# Side-chain changes in a minibinder against a TIGR03089 family protein

The target was a TIGR03089 family protein from Propionibacteriales, possibly a single domain of it.

Target sequence: MSELIGARLRRRVRTAGAVPLLTYYEPATGARTELSAVTLLNWVDKTSHLLDELGVQPGDVVRLALAEEAPGHWVTAVWELACWQVGAAVAVGHPAGAALVVTGPAWAAHADADVDVLACSLHPLGLPFGAGLPPTVSDYALEVRGQPDVYPAAPQSGLAPAWSDPERRLSQAELVELDPGPAGSRRLVRPDSPWPTAVEAVLRPLLAGGSAVVVAGPATEDQLARICRDERVLA

Starting binder sequence: RRRRDDDDDDDDDRMNQTHELRDPDTGRATRIELDLVYDPGDDRLVADLTVHDGPTPLALEQIAELREIAARHDIILLRERVR

This is the structural model for those sequences.
Amino acid sequence: MSELIGARLRRRVRTAGAVPLLTYYEPATGARTELSAVTLLNWVDKTSHLLDELGVQPGDVVRLALAEEAPGHWVTAVWELACWQVGAAVAVGHPAGAALVVTGPAWAAHADADVDVLACSLHPLGLPFGAGLPPTVSDYALEVRGQPDVYPAAPQSGLAPAWSDPERRLSQAELVELDPGPAGSRRLVRPDSPWPTAVEAVLRPLLAGGSAVVVAGPATEDQLARICRDERVLA
Amino acid sequence: RRRRDDDDDDDDDRMNQTHELRDPDTGRATRIELDLVYDPGDDRLVADLTVHDGPTPLALEQIAELREIAARHDIILLRERVR
């Protein structure tokens, strides 16, 4: 029986919790953020509690505008995994009946939504926005840090919807039926569209027992070569 | 405002992620350890920041921004250490 993606993250924590799972680079800002499996699960568990507090139920749809704004960002990965852990579907585009909108610095486009809006600052150090969010938009960095550390995750159905975009609708079982690629591989990911990036940065690393090094935005060949050498990513 | 569970020890260990900021001119990286903990007694965040390997101008800009954000959001800077 194949474990669903949430259970795979939890197993990775038990077997290799201190090993880097997701490393995120923004060469244009000079920022690098590294998360072990333990640290990633802690963010996912706190975010799962936040989803519960906001009333997101199994089977609900979360509009993850953040996945369009910042595909492959480590905060985007946290939201994807948290949605799947609570049994919610991640939707890209304009889904009907979303229970929540999650966005980034471009939050103003969503400020008039008829559901809760959480905005993620994507600050290199994970800090909240400065002043200025309207009352209708909540600051994720402020809201998530007050959440409990451990989430009592319930088993999810493999038939539960997990991903929706204009081109595809996928169940939780279909997330883990992907070809994992080489066992233990550490892969370089250059973000592009939301689904291929989620596959390479989040799903395949968990399925293969490997890891991802994401390099977002402009990067020179020298920067990429240095990153691959420093992170021990094989060409 | 939400309240934390009573398991504070796990929160401190689990939220400690590694950040680096690389100066584009020198290639020198500053490693930053940031631990943000919710204090349910005061209903605010407490920050513990350690800057390793001597700060770069880019890292100092980010630290200055942290201080501004902390002041605006009632985040208590418990410690700032530079090595």
């Amino acid at each position: 029986m194949s474990e669903l993606i949430g259970a795979r993250l939890r197993r990775r924590v038990r077997t290799a919790g201190a090993v880097p799972l997701l490393t995120y680079y923004e060469p244009a800002t000079g920022a690098r953020t590294e998360l072990s499996a333990v640290t990633l699960l802690n963010w996912v568990d706190k975010t799962s509690h936040l989803l519960d507090e906001l009333g997101v139920q199994p089977g609900d749809v979360v509009r993850l505008a953040l996945a369009e704004e910042a595909p492959g960002h480590w905060v985007t990965a946290v939201w994807e995994l948290a949605c799947w852990q609570v049994g919610a579907a991640v939707a890209v585009g304009h889904p009907a009946g979303a229970a929540l909108v999650v966005t980034g610095p471009a939050w103003a486009a969503h400020a008039d939504a008829d559901v809760d809006v959480l905005a993620c600052s994507l600050h290199p150090l994970g800090l909240p926005f400065g002043a200025g969010l309207p009352p209708t938009v909540s600051d994720y960095a402020l809201e998530v840090r007050g959440q409990p550390d451990v989430y009592p995750a319930a088993p999810q159905s493999g038939l539960a919807p997990a991903w929706s975009d204009p081109e595809r609708r996928l169940s939780q079982a279909e997330l883990v039926e992907l070809d994992p690629g080489p066992a233990g591989s550490r892969r370089l990911v250059r973000p592009d569209s939301p689904w291929p990036t989620a596959v390479e940065a989040v799903l395949r690393p968990l399925l293969a027992g490997g890891s991802a090094v994401v390099v977002a935005g402009p990067a020179t060949e020298d920067q990429l070569a240095r990153i691959c050498r420093d992170e021990r990513v094989l060409a | 405002r939400r309240r934390r569970d009573d398991d504070d020890d796990d929160d401190d260990d689990r939220m400690n992620q590694t950040h680096e900021l690389r100066d584009p001119d020198t290639g020198r990286a500053t490693r930053i350890e940031l631990d943000l903990v919710y204090d349910p007694g005061d209903d605010r965040l407490v920050a513990d920041l350690t800057v390793h390997d001597g700060p770069t101008p880019l890292a100092l800009e980010q630290i200055a921004e942290l201080r501004e954000i902390a002041a605006r959001h009632d985040i208590i800077l418990l410690r700032e250490r530079v090595r």

All structures and outcomes described here were predicted by computation, and none was measured in an experiment.

## E65D

In the binder's helix, E65 lay against target H123 and formed a hydrogen bond with it. Shortening it to aspartate was predicted to be harmless, and the starting design remained the running best. D65 kept the hydrogen bond but lost the packing, which suggests that the longer side chain added little.

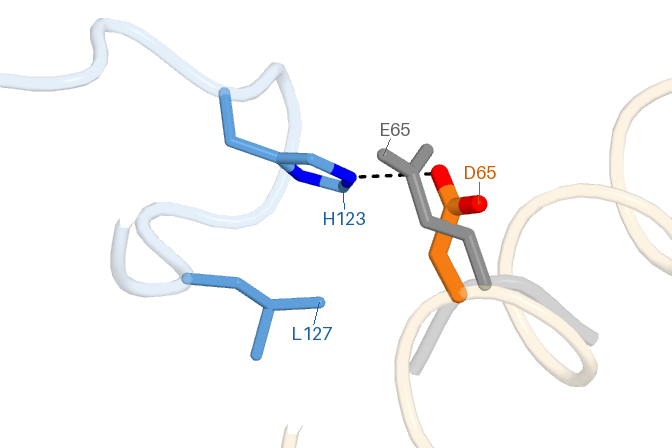
E65D near target H123 and L127, with the old side chain in gray, the new one in orange and target residues in blue. Throughout, dashed lines are the polar contacts of just the one model drawn; the text counts only contacts that most of the models share.

## E20D

Binder E20, in the first strand, paired backbone to backbone with target R32 and rested against that residue. With aspartate here, predicted affinity fell, and the change was dropped. The mutant could not be placed reliably on the target, so its contacts are unknown. Aspartate is less suited to strands than glutamate and may have unsettled the pairing.

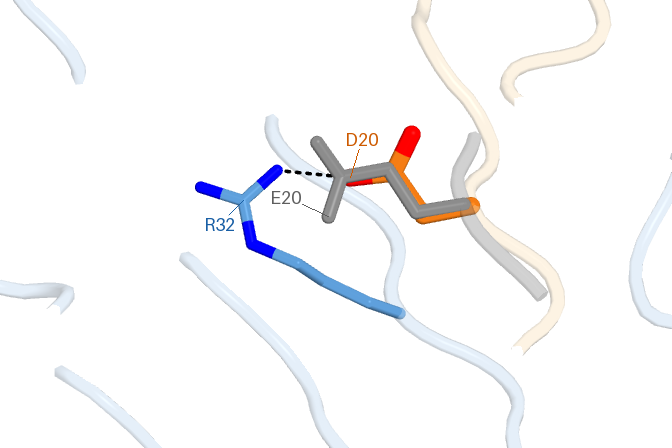
E20D beside target R32.

## R4Y

R4, in the binder's N-terminal loop, only grazed target D149. Predicted affinity held steady with tyrosine, and the running best stood. Y4 found no lasting partner on the target, so the position probably lay outside the working interface.

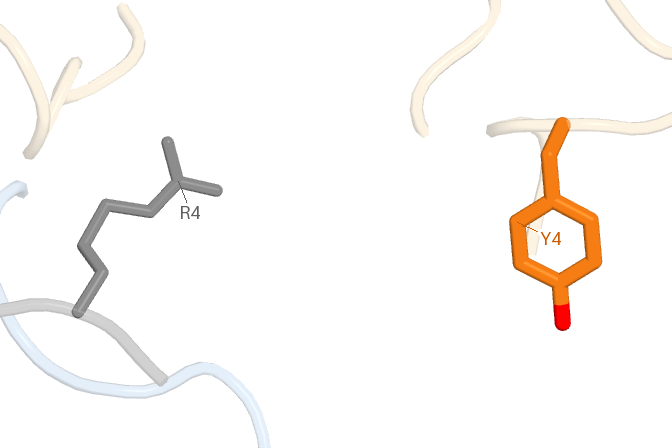
R4Y, with the old binder laid onto the new pose and no target residue near enough to draw.

## Q62N

From the binder's helix, Q62 made a hydrogen bond to target H123. Asparagine was predicted to be neutral and was not adopted. N62 lost the bond and merely brushed target H123, P124 and L125, while binder R22 came near the like charge of target R32. The glutamine's hydrogen bond was apparently worth little.

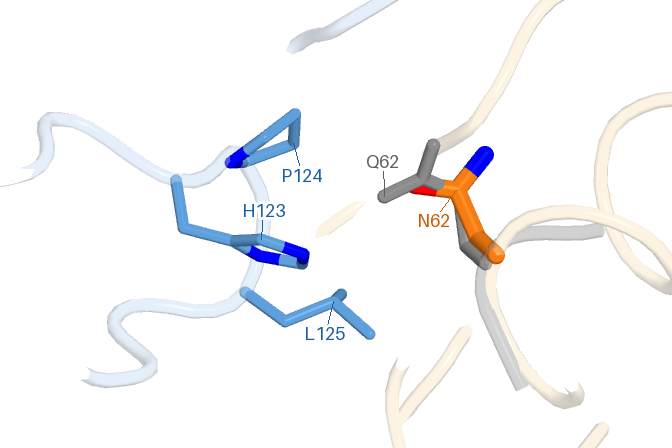
Q62N with target H123, P124 and L125.

## R2Q

Binder R2, in the N-terminal loop, had no persistent contact with the target. Glutamine left predicted affinity about where it was, and the starting design stayed in place. Q2 was equally detached, and a new contact between binder R22 and target G30 brought no evident benefit.

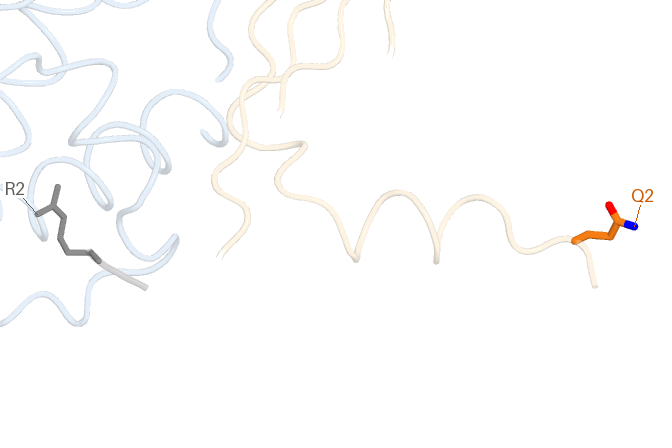
R2Q, with the old binder superimposed on the new pose and no target residue within drawing range.

## L21R

L21, in the binder's first strand, sat against target A31. Arginine was predicted to be harmful and was discarded. No dependable binding pose emerged for this mutant. A plausible explanation is that the small, nonpolar alanine offered nothing to compensate a long, charged neighbor.

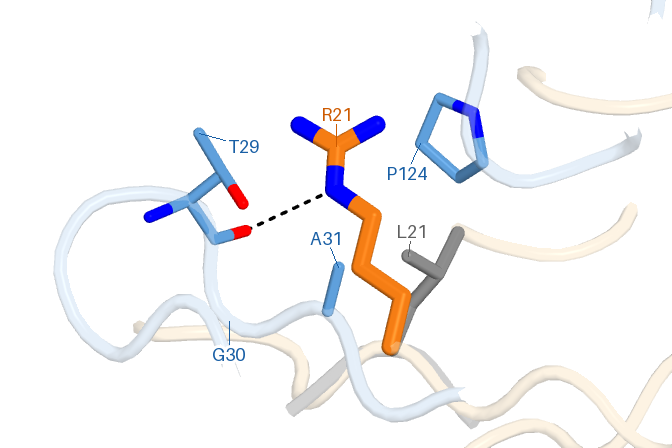
L21R among target T29, G30, A31 and P124.

## H19V

On the same strand, binder H19 touched target T33 and L125, and formed hydrogen bonds to T33 and the backbone of P124. Predicted affinity rose with valine, and this mutant became the running best.

V19 gave up those hydrogen bonds and nestled against target P124 and L125. Binder M15 also gained a backbone hydrogen bond to target W43, while binder Q17 lost its packing against that tryptophan. Valine favors strands, and its compact hydrocarbon side chain probably suited the proline and leucine better than a polar ring did.

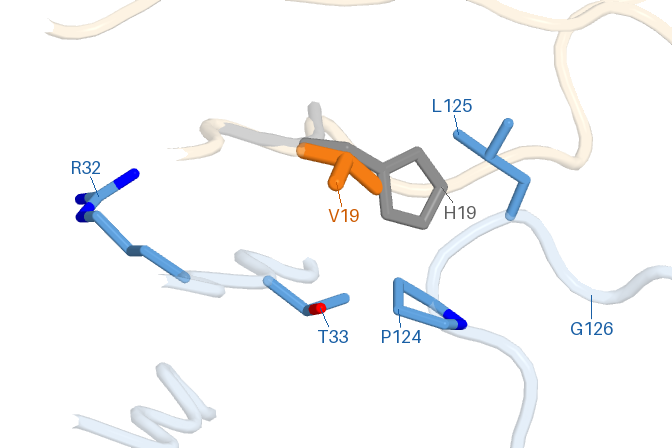
H19V with target R32, T33, P124, L125 and G126.

## R22F

Further along the first strand, binder R22 paired through its backbone with target G30, and its charge lay near that of target R226. Phenylalanine was predicted to be harmful, so arginine stayed.

F22 preserved the pairing, removed the like-charge encounter and lay against target G30 and R32. Binder E20 gained a salt bridge to target R32, and binder E65 gained packing against target H123, but binder M15 lost its backbone bond to target W43. These mostly favorable shifts do not readily explain the outcome.

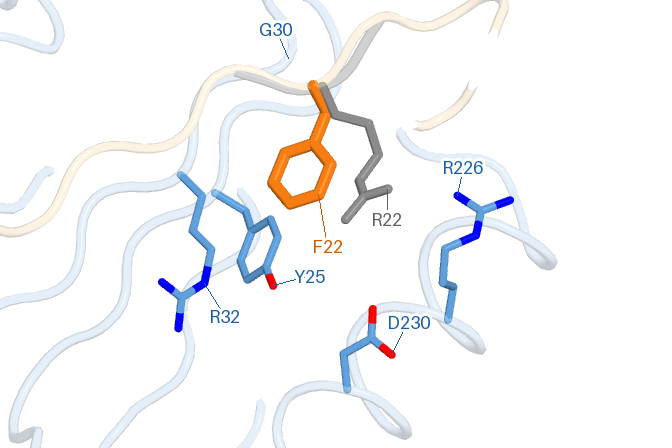
R22F with target Y25, G30, R32, R226 and D230.

## E20H

In the running best, binder E20 still had its backbone pairing and packing with target R32. Histidine lowered predicted affinity and was rejected. H20 kept both interactions, although binder M15 lost its backbone bond to target W43. Since aspartate had also fared worse, the position may need glutamate's combination of reach and negative charge beside the arginine.

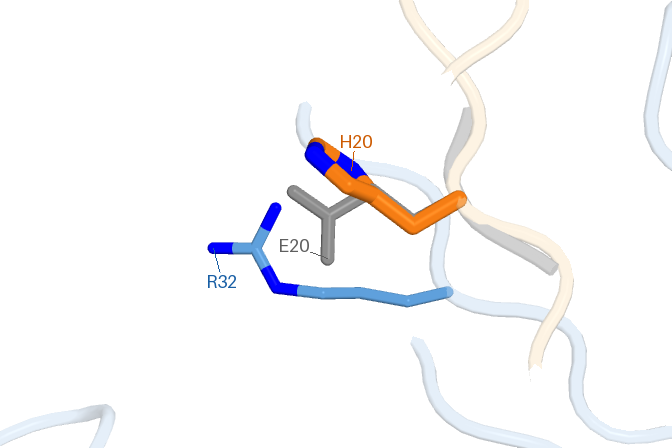
E20H next to target R32.

## R72Q

Near the end of the binder's helix, R72 donated a hydrogen bond to the backbone of target G130. The change to glutamine was predicted to be harmless, and the running best was retained. Q72 made a bond to the same backbone and also leaned against G130. A neutral donor seemed to serve as well as a charged one.

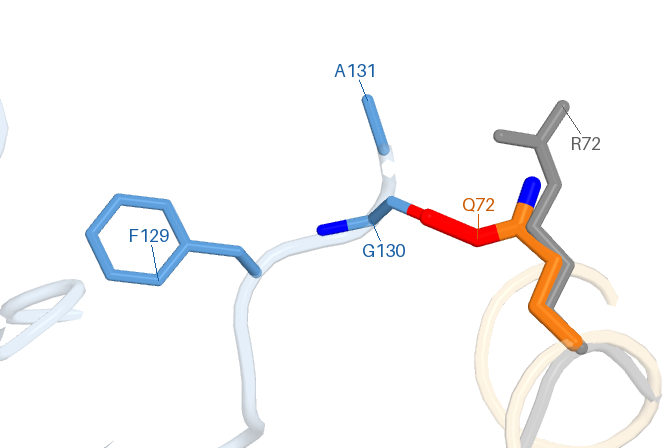
R72Q alongside target F129, G130 and A131.

## Q62F

Binder Q62 still reached from the helix to form its hydrogen bond with target H123. With phenylalanine, predicted affinity rose sharply. The mutant, now carrying H19V + Q62F, became the running best.

The ring of F62 lay across target H123, P124 and L125. Binder Q17 gained contact with target L125, and binder V19 with target A31. Meanwhile, binder M15 lost its backbone bond to target W43, binder Q17 left target T33, and binder T18 lost its backbone pairing with target E34. Covering this largely nonpolar loop probably outweighed those losses. That reading also fits asparagine, which was too small and polar to cover the loop and had brought no gain.

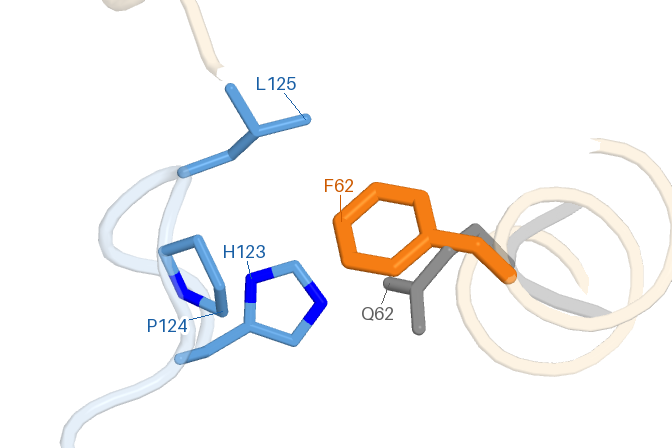
Q62F against target H123, P124 and L125.

## M15L

At the start of the binder's first strand, M15 rested on target W43 and K46. Leucine made little difference to predicted affinity and was not carried forward. L15 kept those neighbors and also reached target N42 and R145. Either nonpolar side chain seemed adequate against the tryptophan, and the extra contacts added no clear advantage.

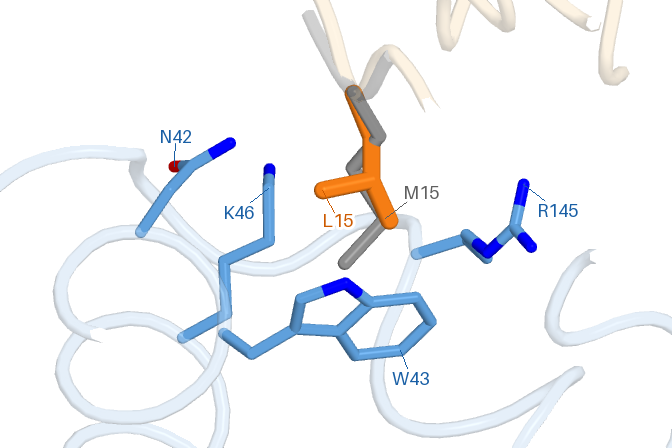
M15L with target N42, W43, K46 and R145.

## L66V

L66, one helical turn from F62 in the binder, made a hydrophobic contact with target L127. Valine was predicted to be harmless, leaving the running best as it was. V66 still met L127, binder I69 joined it there, and binder E65 gained a hydrogen bond to target H123. These neighbors may have made up for the smaller side chain.

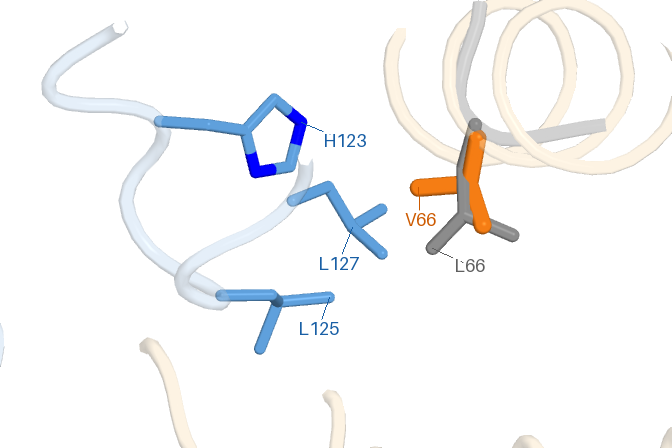
L66V with target H123, L125 and L127.

## L66K

The same binder leucine, in contact with target L127, was next changed to lysine. Predicted affinity fell steeply, and leucine was kept. K66 still touched L127, but binder L34, in the second strand, no longer did. Given that valine was tolerated, the likely problem was a charge intruding into a hydrophobic cluster.

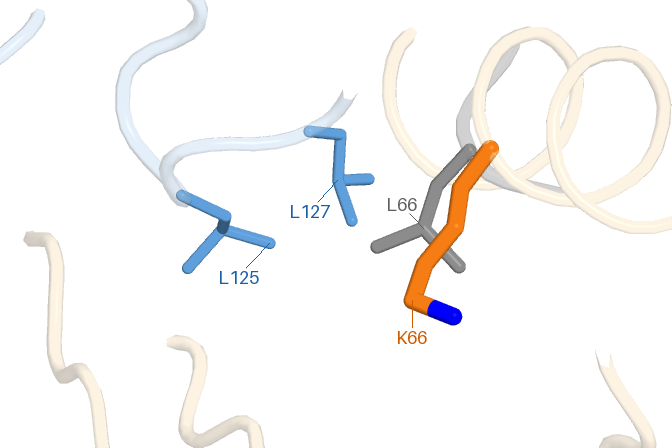
L66K near target L125 and L127.

## H73N

At the end of the binder's helix, H73 contacted target P128 and L142 and formed a hydrogen bond to the backbone of target F129. Predicted affinity was essentially unchanged with asparagine, so the running best stood. N73 reproduced these interactions, suggesting that an amide could do the work of the histidine ring.

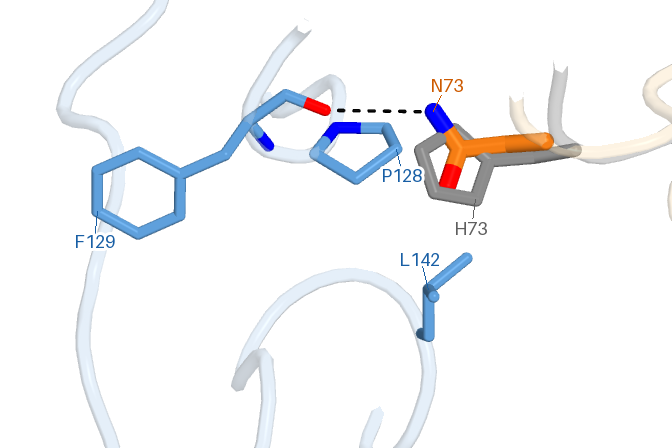
H73N with target P128, F129 and L142.

## V19Y

Binder V19, in the first strand, now sat among target A31, P124 and L125. Tyrosine was predicted to be very harmful, and valine was retained. The mutant's position on the target was too uncertain to assign contacts. The site probably lacked room for a large ring with a polar tip, consistent with valine having also outperformed histidine.

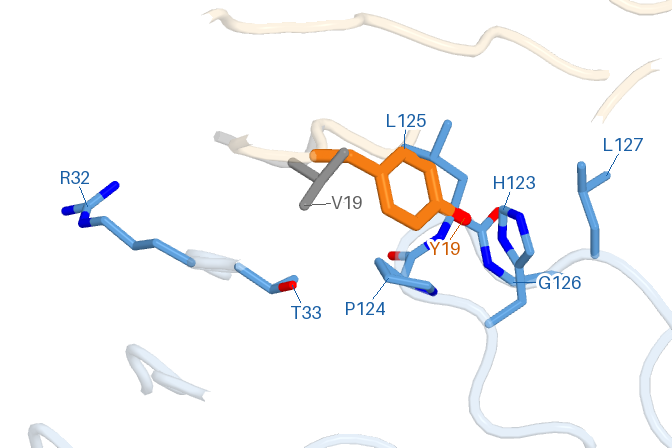
V19Y, with the mutant laid onto the earlier design's pose, near target R32, T33 and H123 through L127.

## The overall best design

The best design was H19V + Q62F. Its predicted affinity was far above that of the starting binder, and its interface was modelled with confidence.

Final binder sequence: RRRRDDDDDDDDDRMNQTVELRDPDTGRATRIELDLVYDPGDDRLVADLTVHDGPTPLALEFIAELREIAARHDIILLRERVR

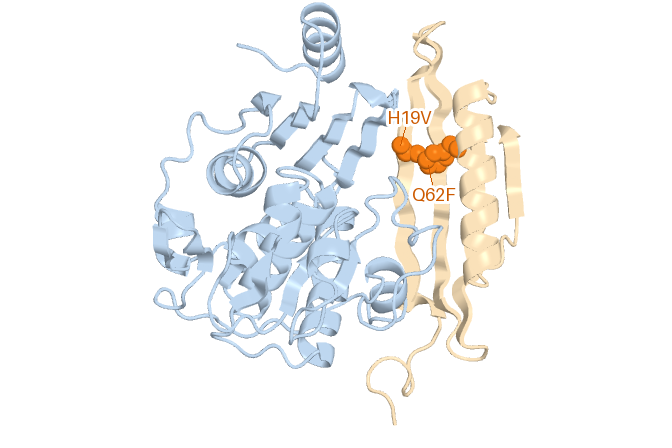
The final complex, with the target in pale blue, the binder in pale orange and the side chains that differ from the start as orange spheres.

## What the predictions favor for this target

The predictions favored nonpolar coverage of the target loop from H123 to P128. That meant a compact hydrophobic residue at binder position 19, an aromatic ring at 62, and leucine or valine at 66, with binder L34 also meeting target L125 and L127. Both improvements traded side-chain hydrogen bonds for packing on this loop.

The models also paired the binder's first strand with target G30 and R32. They preferred glutamate at binder position 20, leucine at 21 against target A31, and arginine over phenylalanine at 22, despite the nearby target R226.

Other binder positions were more permissive. Methionine or leucine served at 15 against target W43, and either acidic residue served at 65. Positions 72 and 73 accepted alternative hydrogen-bond donors to the target backbone at G130 and F129, while the changes at 2 and 4 hardly mattered.

The predictions argued against a large ring at binder position 19, aspartate or histidine at 20, and long, positively charged side chains at 21 or 66, where the target presents nonpolar surfaces.